Designing a nanobody against a Companilactobacillus DUF3642 domain-containing protein

Target, the DUF3642 domain-containing protein (possibly a single domain of it): MKIAVQLDSDRNILFVNDTSEDGAKSQVKLFSDKGWTLVESDPAFSIDQKYLWTVRESDGKLVHIATNLTPDEESQKSNTELTNLVIDQETDIEQIKQSITELTNNQLKNNTSEISDKQEETK

Starting nanobody, numbered sequentially along the chain: QVQLQESGGGLVQPGGSLRLSCAASGSGWIIYQAGWYRQDPGKGRELVALINDRGITMYAGSVKGRFTISRDNAKNTVYLEMSSLKPEDTAVYYCNAHLSDPRGSSGSFWGQGTQVTVSS

This is the structural model for those sequences.
Amino acid sequence: MKIAVQLDSDRNILFVNDTSEDGAKSQVKLFSDKGWTLVESDPAFSIDQKYLWTVRESDGKLVHIATNLTPDEESQKSNTELTNLVIDQETDIEQIKQSITELTNNQLKNNTSEISDKQEETK
Amino acid sequence: QVQLQESGGGLVQPGGSLRLSCAASGSGWIIYQAGWYRQDPGKGRELVALINDRGITMYAGSVKGRFTISRDNAKNTVYLEMSSLKPEDTAVYYCNAHLSDPRGSSGSFWGQGTQVTVSS
Repeated sequence: MKIAVQLDSDRNILFVNDTSEDGAKSQVKLFSDKGWTLVESDPAFSIDQKYLWTVRESDGKLVHIATNLTPDEESQKSNTELTNLVIDQETDIEQIKQSITELTNNQLKNNTSEISDKQEETK
Repeated sequence: QVQLQESGGGLVQPGGSLRLSCAASGSGWIIYQAGWYRQDPGKGRELVALINDRGITMYAGSVKGRFTISRDNAKNTVYLEMSSLKPEDTAVYYCNAHLSDPRGSSGSFWGQGTQVTVSS
């Protein structure tokens, strides 16, 4: 669903025309020199929280000011960061397992040598 | 459900004045944006004026200097004061408002329209 928003010079949203898609298109056509632009609406957008949102210059999408991302993009980024953390943790766990195996093998080797030395002494 | 009640339309001679009102039913609503639109026969609805929650206003060029939009938050009412009316201002005028309810409901609402006729 396309809507129209009016941006001020700092790109804050001042007004919204969500009356209809045709109404939004007409608004932008007639008032583009007054800072009106057409955007795809976001299900999380509401006018009472418009101060948290802006229009991204690169692709014209309605985004949160704090992240420059849509809510869906924020969720995808968070999921990716969690996945990378899990991969990093799995890598660390494998390195710890390998170190434990090396330490265990070294102790078994040392213990075998001690047993052999003790057997030679008692004879 | 909230309803917007428009009033103040009527027949007036050129150069005359009218004041339109748009009142939200019930209490506790907060108006974040409101506006007036008008519709000529056979055409779509045309923006006339907007006002937001900071009191910033916007007007169509054809009405700037003649019309004034205002709001009374205590009454949940939006006004359009029209002066120096011309026959070209003849239309059905519609109020649109974005409201929120403290109980969490919000939405955009339209009135049913009020006829303004400017004719000698």

All structures and binding effects described here are calculated, not observed in experiments.

Step 1. Two changes go into the nanobody's CDR2: Ile51 to Arg and Asn52 to Ile. Ile51 only grazes target Phe15, while Asn52 rests against that ring and hydrogen-bonds to the backbone of target Leu14. The pair is predicted to weaken binding sharply, and the variant cannot be placed reliably on the target. Either change could be responsible: Ile has no side-chain group to make the hydrogen bond, and Arg puts a charge at a position that usually faces the nanobody's core.

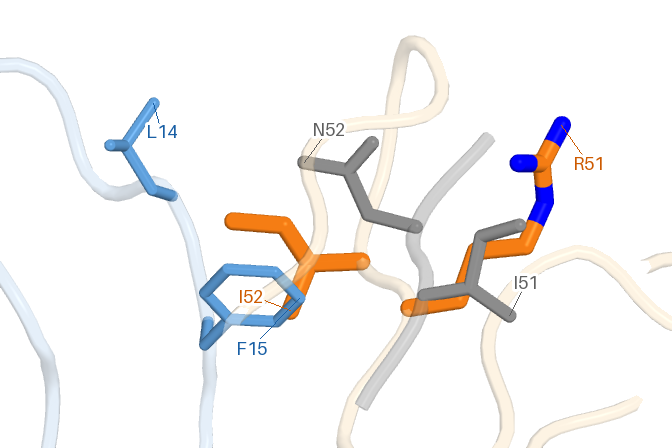
Ile51 to Arg and Asn52 to Ile, overlaid on the earlier pose near target Leu14 and Phe15, with old side chains gray, new ones orange and target residues blue. The close-ups each come from a single predicted structure, whose polar contacts are dashed; only those that persist from model to model count as bonds in the text.

Step 2. At the base of CDR3, Asn96 to Tyr replaces a residue that just brushes target Thr19. The calculation strongly favors it, and this becomes the best design so far. Tyr96 lies against the target loop residues Asp18 and Thr19 and hydrogen-bonds to Asp18. The longer side chain probably spans a gap that Asn leaves open, bringing both a flat packing surface and a hydroxyl suited to a carboxylate.

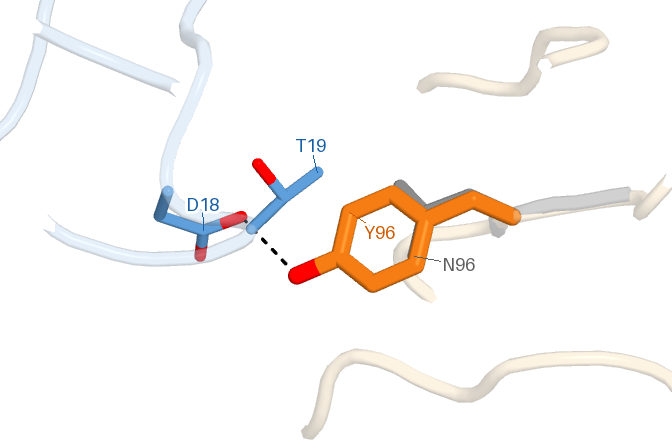
Asn96 to Tyr beside target Asp18 and Thr19.

Step 3. With Tyr96 in place, Arg54 to Lys in CDR2 is combined with Ser108 to Asn in CDR3. Arg54 has only marginal contact with target Leu14, and Ser108 hydrogen-bonds to target Asp18. Predicted binding diminishes greatly. Lys54 has no lasting contact, and although Asn108 still bonds to Asp18, Tyr96 loses its own bond there. Both Tyr96 and the nanobody's Tyr37 also come away from target Thr19. The larger Asn may disturb this patch, but its effect cannot be separated from that of Lys54.

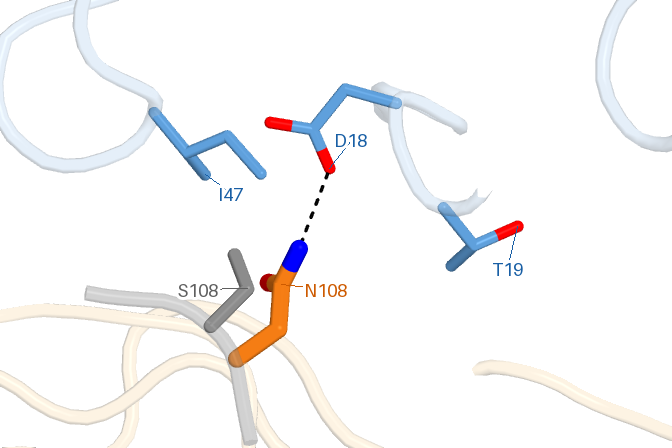
Ser108 to Asn with target Asp18, Thr19 and Ile47.

Step 4. Ile51 to Lys is tested alone, at the CDR2 position that skims target Phe15. This is heavily disfavored by the calculation, and no dependable binding mode emerges. Such a faint contact hardly explains the loss. More likely, Ile51 supports CDR2 from the inside, a job that suits neither Lys nor the Arg of step 1.

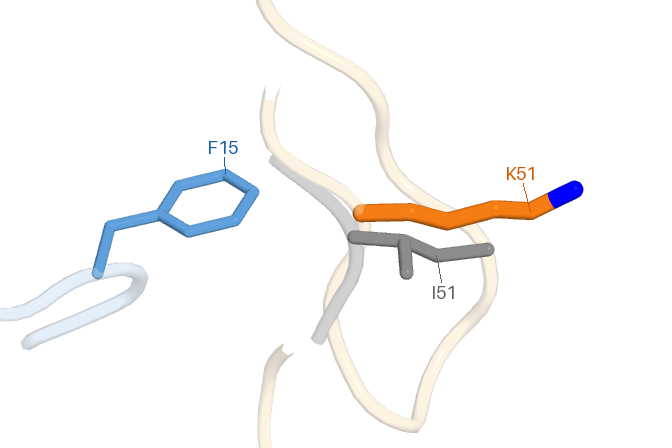
Ile51 to Lys near target Phe15.

Step 5. Next come Asn52 to Leu and Ser108 to Gly. The old residues hydrogen-bond to the target's Leu14 backbone and Asp18, respectively, and Asn52 also touches Phe15. Together the changes are predicted to weaken binding severely, leaving the complex without a well-defined arrangement. Leu is close to Asn in size but nonpolar, and Gly has no hydroxyl, so the likely cost is the loss of polar anchoring at one or both sites.

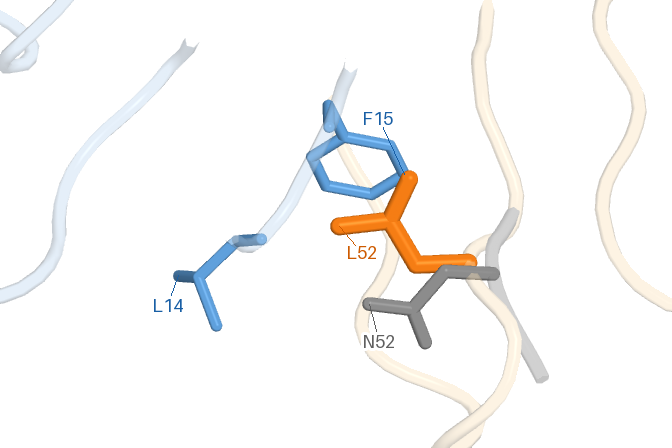
Asn52 to Leu, superimposed on the earlier pose, with target Leu14 and Phe15.

Step 6. Asn52 to Tyr, by itself, replaces the amide that meets the target strand at Leu14 and Phe15. A large drop in binding is predicted, and the nanobody's position becomes uncertain. Tyr can hydrogen-bond, but its hydroxyl sits much farther out than the Asn amide. This suggests that the site needs a short polar side chain that fits close to the target backbone.

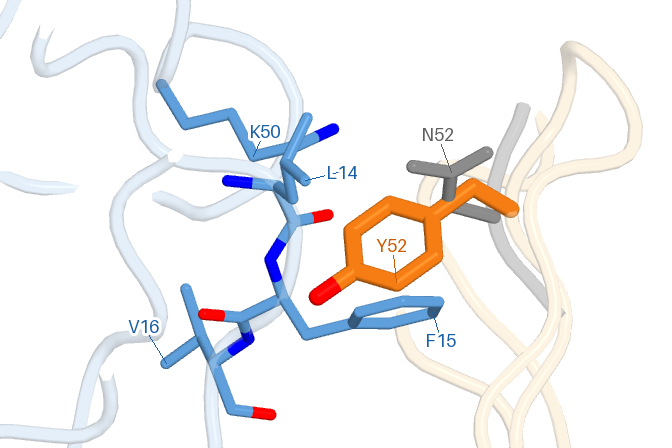
Asn52 to Tyr, overlaid on the earlier pose, among target Leu14, Phe15, Val16 and Lys50.

Step 7. Two CDR3 residues change: His98 to Ile and Ser108 to Glu. In the best design so far, His98 leans on target Ile47 and Ser108 bonds to target Asp18. The calculation disfavors the pair by a wide margin and finds no convincing complex. Glu could repel Asp18, and Ile swaps a flat polar ring for a branched hydrocarbon near acidic target loops. Both explanations are plausible.

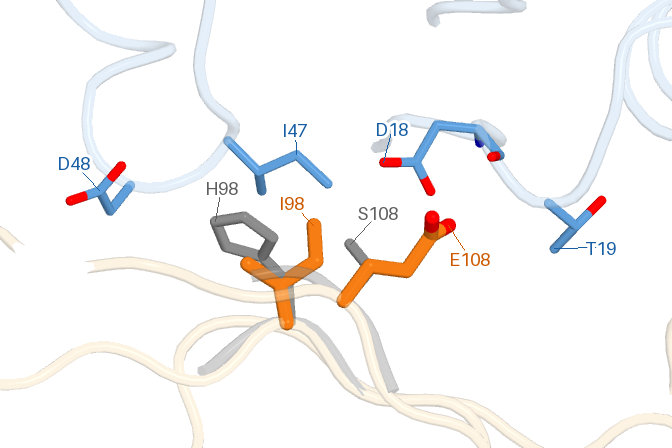
His98 to Ile and Ser108 to Glu, set on the earlier pose, with target Asp18, Thr19, Ile47 and Asp48.

Step 8. Gln33 to Met in CDR1 accompanies His98 to Trp. Gln33 contacts target Phe15 and hydrogen-bonds to the backbone of target Val16, while His98 touches target Ile47. This variant is predicted to diminish binding greatly, and its docking is unreliable. Met keeps roughly the length of Gln but lacks the amide that grips the strand, and Trp may be too large for the space His occupies.

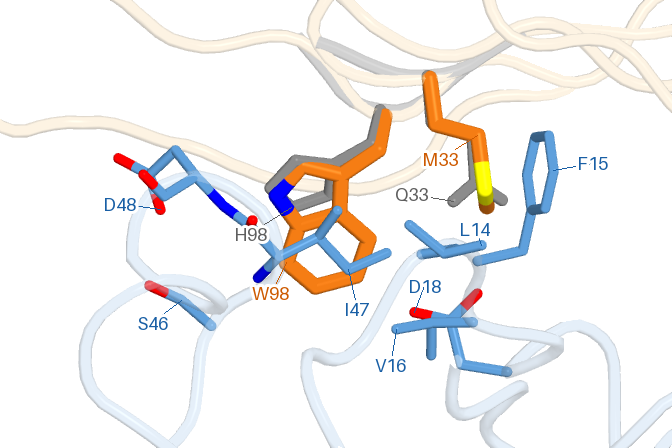
Gln33 to Met and Trp in place of His98, overlaid on the earlier pose, with target Phe15, Val16, Asp18, Ile47 and neighbors.

Step 9. Asn52 to Gln is paired with Ser100 to Val in CDR3. Asn52 sits against target Leu14 and Phe15, and Ser100 both touches and hydrogen-bonds to target Asp48. Binding is predicted to weaken markedly, with no trustworthy placement of the nanobody. Gln preserves the amide, but its extra carbon may spoil the geometry. Val removes a hydroxyl next to a carboxylate, which could equally account for the result.

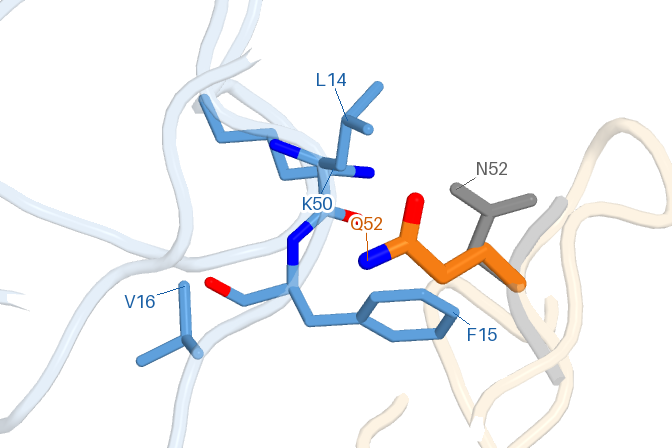
Asn52 to Gln, superimposed on the earlier pose, near target Leu14, Phe15, Val16 and Lys50.

Step 10. His98 to Tyr enlarges the ring that rests on target Ile47. The calculation comes out strongly against it. Tyr98 keeps that contact and adds packing and a hydrogen bond with target Asp48, but the nanobody's Tyr37 loses target Thr19 and its Ile56 loses target Phe15. The bigger ring may shift the whole nanobody, so that a local gain costs contacts elsewhere.

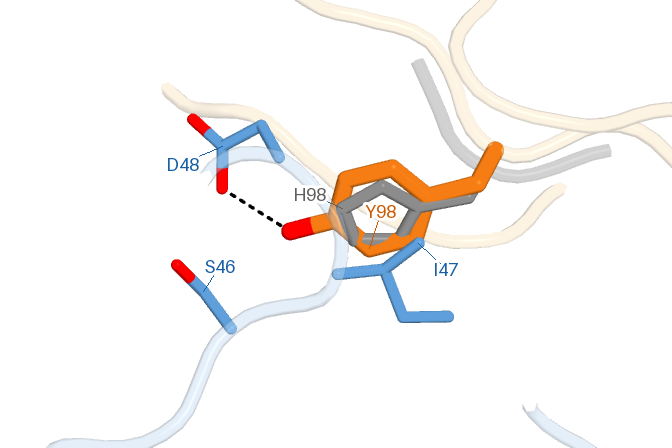
His98 to Tyr beside target Ser46, Ile47 and Asp48.

Step 11. In CDR1, Tyr32 to Phe removes the hydroxyl from a residue lying against target Asp48. Predicted binding is essentially unchanged, so Tyr32 stays. Phe32 still meets Asp48 and also reaches target Ile47. In this design the ring appears to do most of the work.

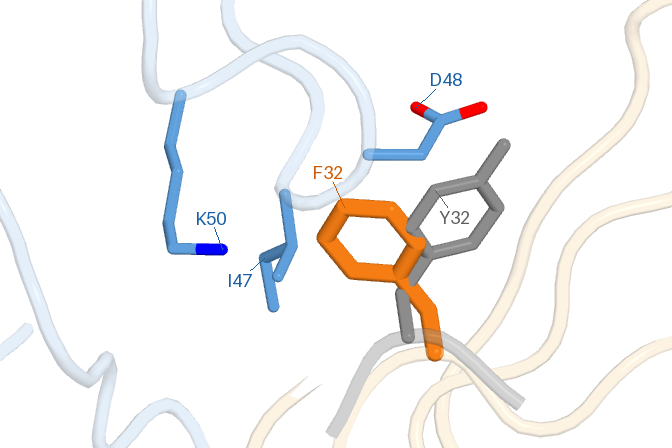
Tyr32 to Phe with target Ile47, Asp48 and Lys50.

Step 12. Gln33 to Trp and Asn52 to Phe put aromatic rings at positions that contact target Phe15 and hydrogen-bond to the target backbone, at Val16 and Leu14 respectively. The combination is predicted to weaken binding drastically, and the model settles on no clear complex. Although Phe15 might seem to invite aromatic partners, these bulky rings probably crowd the strand while giving up the amides that hold it.

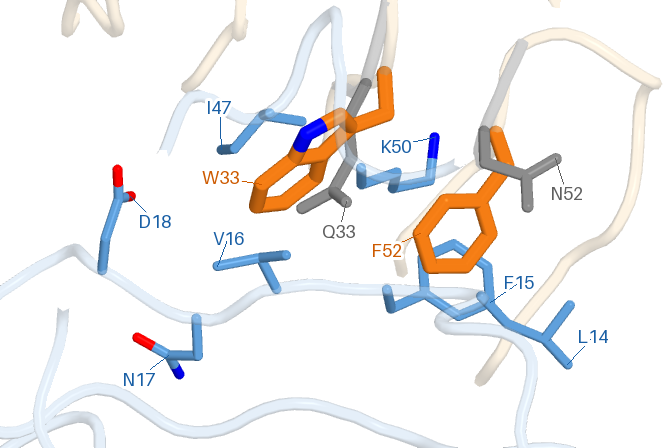
Gln33 to Trp and Asn52 to Phe, overlaid on the earlier pose, with target Leu14 through Asp18, Ile47 and Lys50.

Step 13. Tyr96 to Phe takes away only the hydroxyl of the residue that covers target Asp18 and Thr19 and bonds to Asp18. This is predicted to diminish binding, though less drastically than the earlier losses. Phe96 stays against Thr19 but no longer engages Asp18. Unlike at position 32, the hydroxyl seems to matter here, with the ring supplying only part of the benefit.

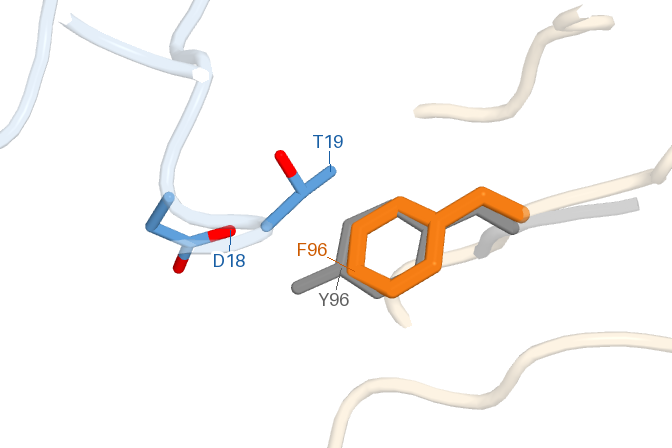
Tyr96 to Phe next to target Asp18 and Thr19.

Step 14. Tyr96 to Asn restores the starting residue, alongside His98 to Gln. Tyr96 engages target Asp18 and Thr19, and His98 contacts target Ile47. The pair is strongly disfavored by the calculation. Asn96 scarcely reaches Thr19, while Gln98 keeps Ile47 and forms hydrogen bonds to target Asp18 and the Val16 backbone. Given step 2, losing Tyr96 could explain the drop. The new bonds evidently do not compensate, but Gln98's own effect remains unknown.

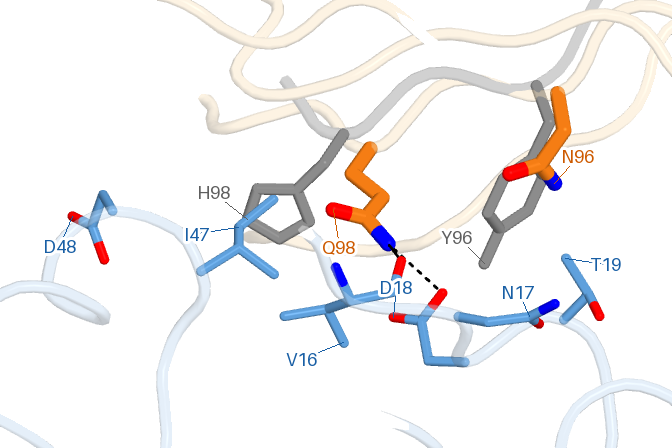
Tyr96 to Asn and His98 to Gln, with target Val16 through Thr19, Ile47 and Asp48.

Step 15. Two conservative changes go into CDR2: Leu50 to Ile and Asp53 to Glu. Leu50 nestles against target Phe15 and Trp36, and Asp53 forms a salt bridge with the target's helical Lys50. The pair is predicted to boost binding, and both changes join Tyr96 in the best design so far. Ile50 keeps Phe15 but lets go of Trp36, and Glu53 preserves the salt bridge. Elsewhere, nanobody Tyr32 reaches target Ile47, nanobody Leu47 meets target Gln27, and nanobody Ser106 hydrogen-bonds to target Ser46. The altered shape and reach may seat the nanobody better, though neither change can be credited alone.

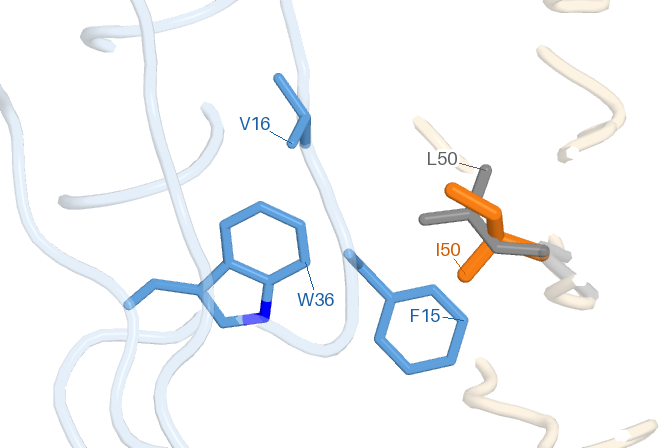
Leu50 to Ile with target Phe15, Val16 and Trp36.

Step 16. From that design, Glu53 to Tyr is combined with His98 to Val. Glu53 pairs with target Lys50, and His98 now touches target Ile47 and Asp48, hydrogen-bonding to the latter. Predicted binding weakens steeply, and no reliable orientation is found. Tyr gives up the charge that complements Lys50, and Val cannot replace the His hydrogen bond, so either loss or both may be the cause.

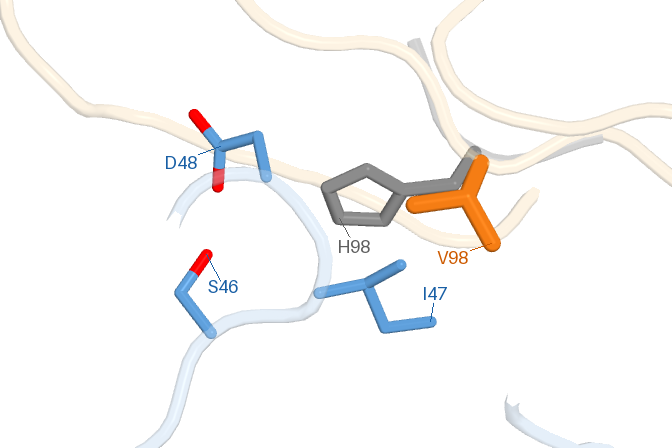
His98 to Val, set on the earlier pose, near target Ser46, Ile47 and Asp48.

Step 17. Asp101 to Asn and Gly107 to Pro alter CDR3 residues that have no persistent contact with the target. They are predicted to strengthen binding, and both are carried forward. Neither new residue holds the target directly. However, nanobody Ile56 gains contact with target Leu14, His98 bonds to target Asp18, and Ser106 settles against target Asp48. Packing is lost between nanobody Met58 and target Phe31, Tyr96 and target Asp18, and Ser100 and target Asp48. These trades do not clearly explain the gain. Pro may stiffen the loop, and Asn may ease repulsion from the acidic target surface.

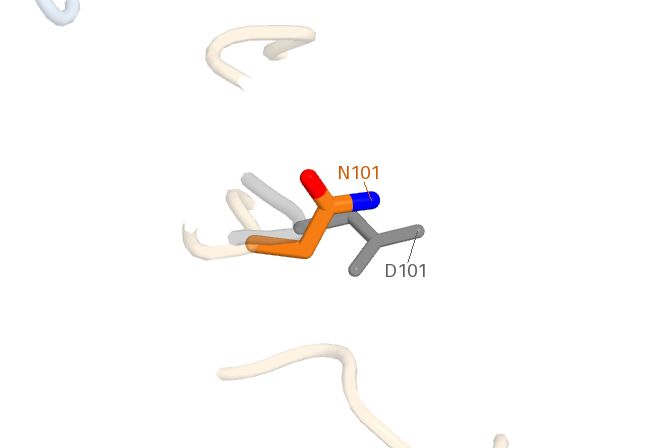
Asp101 to Asn, with no target residue near enough to be drawn.

Step 18. Ile56 to Asp in CDR2 comes with Gly104 to Trp in CDR3. Ile56 rests on target Leu14 and Phe15, and Gly104 lightly brushes target Ser46 and Asp48. The calculation shows no appreciable difference, and neither change is kept. Asp56 only skims its former partners, Trp104 just grazes Asp48, and nanobody Tyr32 loses a hydrogen bond to target Lys50. These positions may be tolerant, or the two effects may cancel.

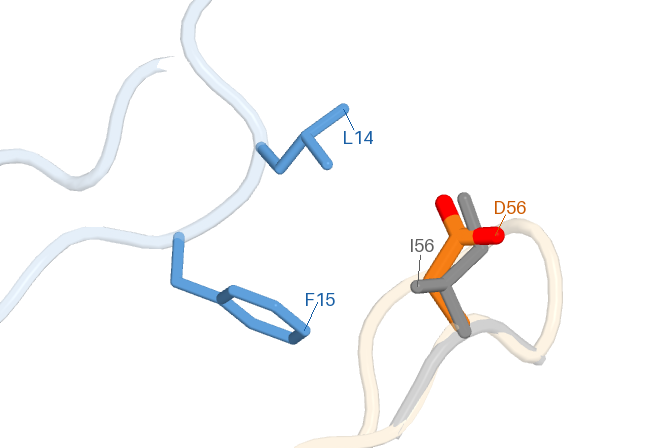
Ile56 to Asp beside target Leu14 and Phe15.

The best design overall is the one from step 17, carrying Ile50, Glu53, Tyr96, Asn101 and Pro107. It is predicted to bind much more strongly than the starting nanobody, and its interface is modelled with confidence.

Final sequence: QVQLQESGGGLVQPGGSLRLSCAASGSGWIIYQAGWYRQDPGKGRELVAIINERGITMYAGSVKGRFTISRDNAKNTVYLEMSSLKPEDTAVYYCYAHLSNPRGSSPSFWGQGTQVTVSS

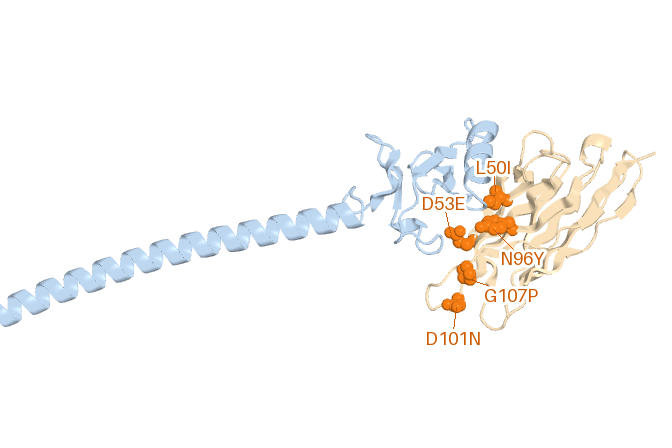
The final complex, with the target pale blue, the nanobody pale orange and side chains that differ from the start as orange spheres.

Along the target's Leu14 to Val16 strand, the predictions favor amides that hydrogen-bond to the backbone, supplied by nanobody Gln33 and Asn52. Every variant replacing either fares much worse, though only Asn52 to Tyr was tested alone. Around them, the nanobody's hydrophobic Ile50, Ile56 and Met58 cover target Phe15, with position 56 apparently the least critical to judge from step 18. Framework Leu47 and Ala60 extend the contact to target Phe31.

At the target's Asp18 and Thr19 loop, the calculation prefers Tyr at nanobody position 96, for both its ring and its hydroxyl, with Tyr37 and Trp110 also meeting Thr19. His98 fits between target Asp18 and Ile47, and no variant replacing it does as well. Target Ile47 and Asp48 accept either Tyr or Phe at nanobody position 32, while target Lys50 is matched by an acidic residue at 53. CDR3 positions that do not touch the target are also worth varying, as the Asn101 and Pro107 pair shows.

The predictions argue against a positive charge at nanobody position 51, bulky rings in place of the strand-binding amides or His98, and, less certainly, replacing Ser108. They also warn against judging a change by its own new contacts, since a residue can gain a hydrogen bond while the interface as a whole gets worse.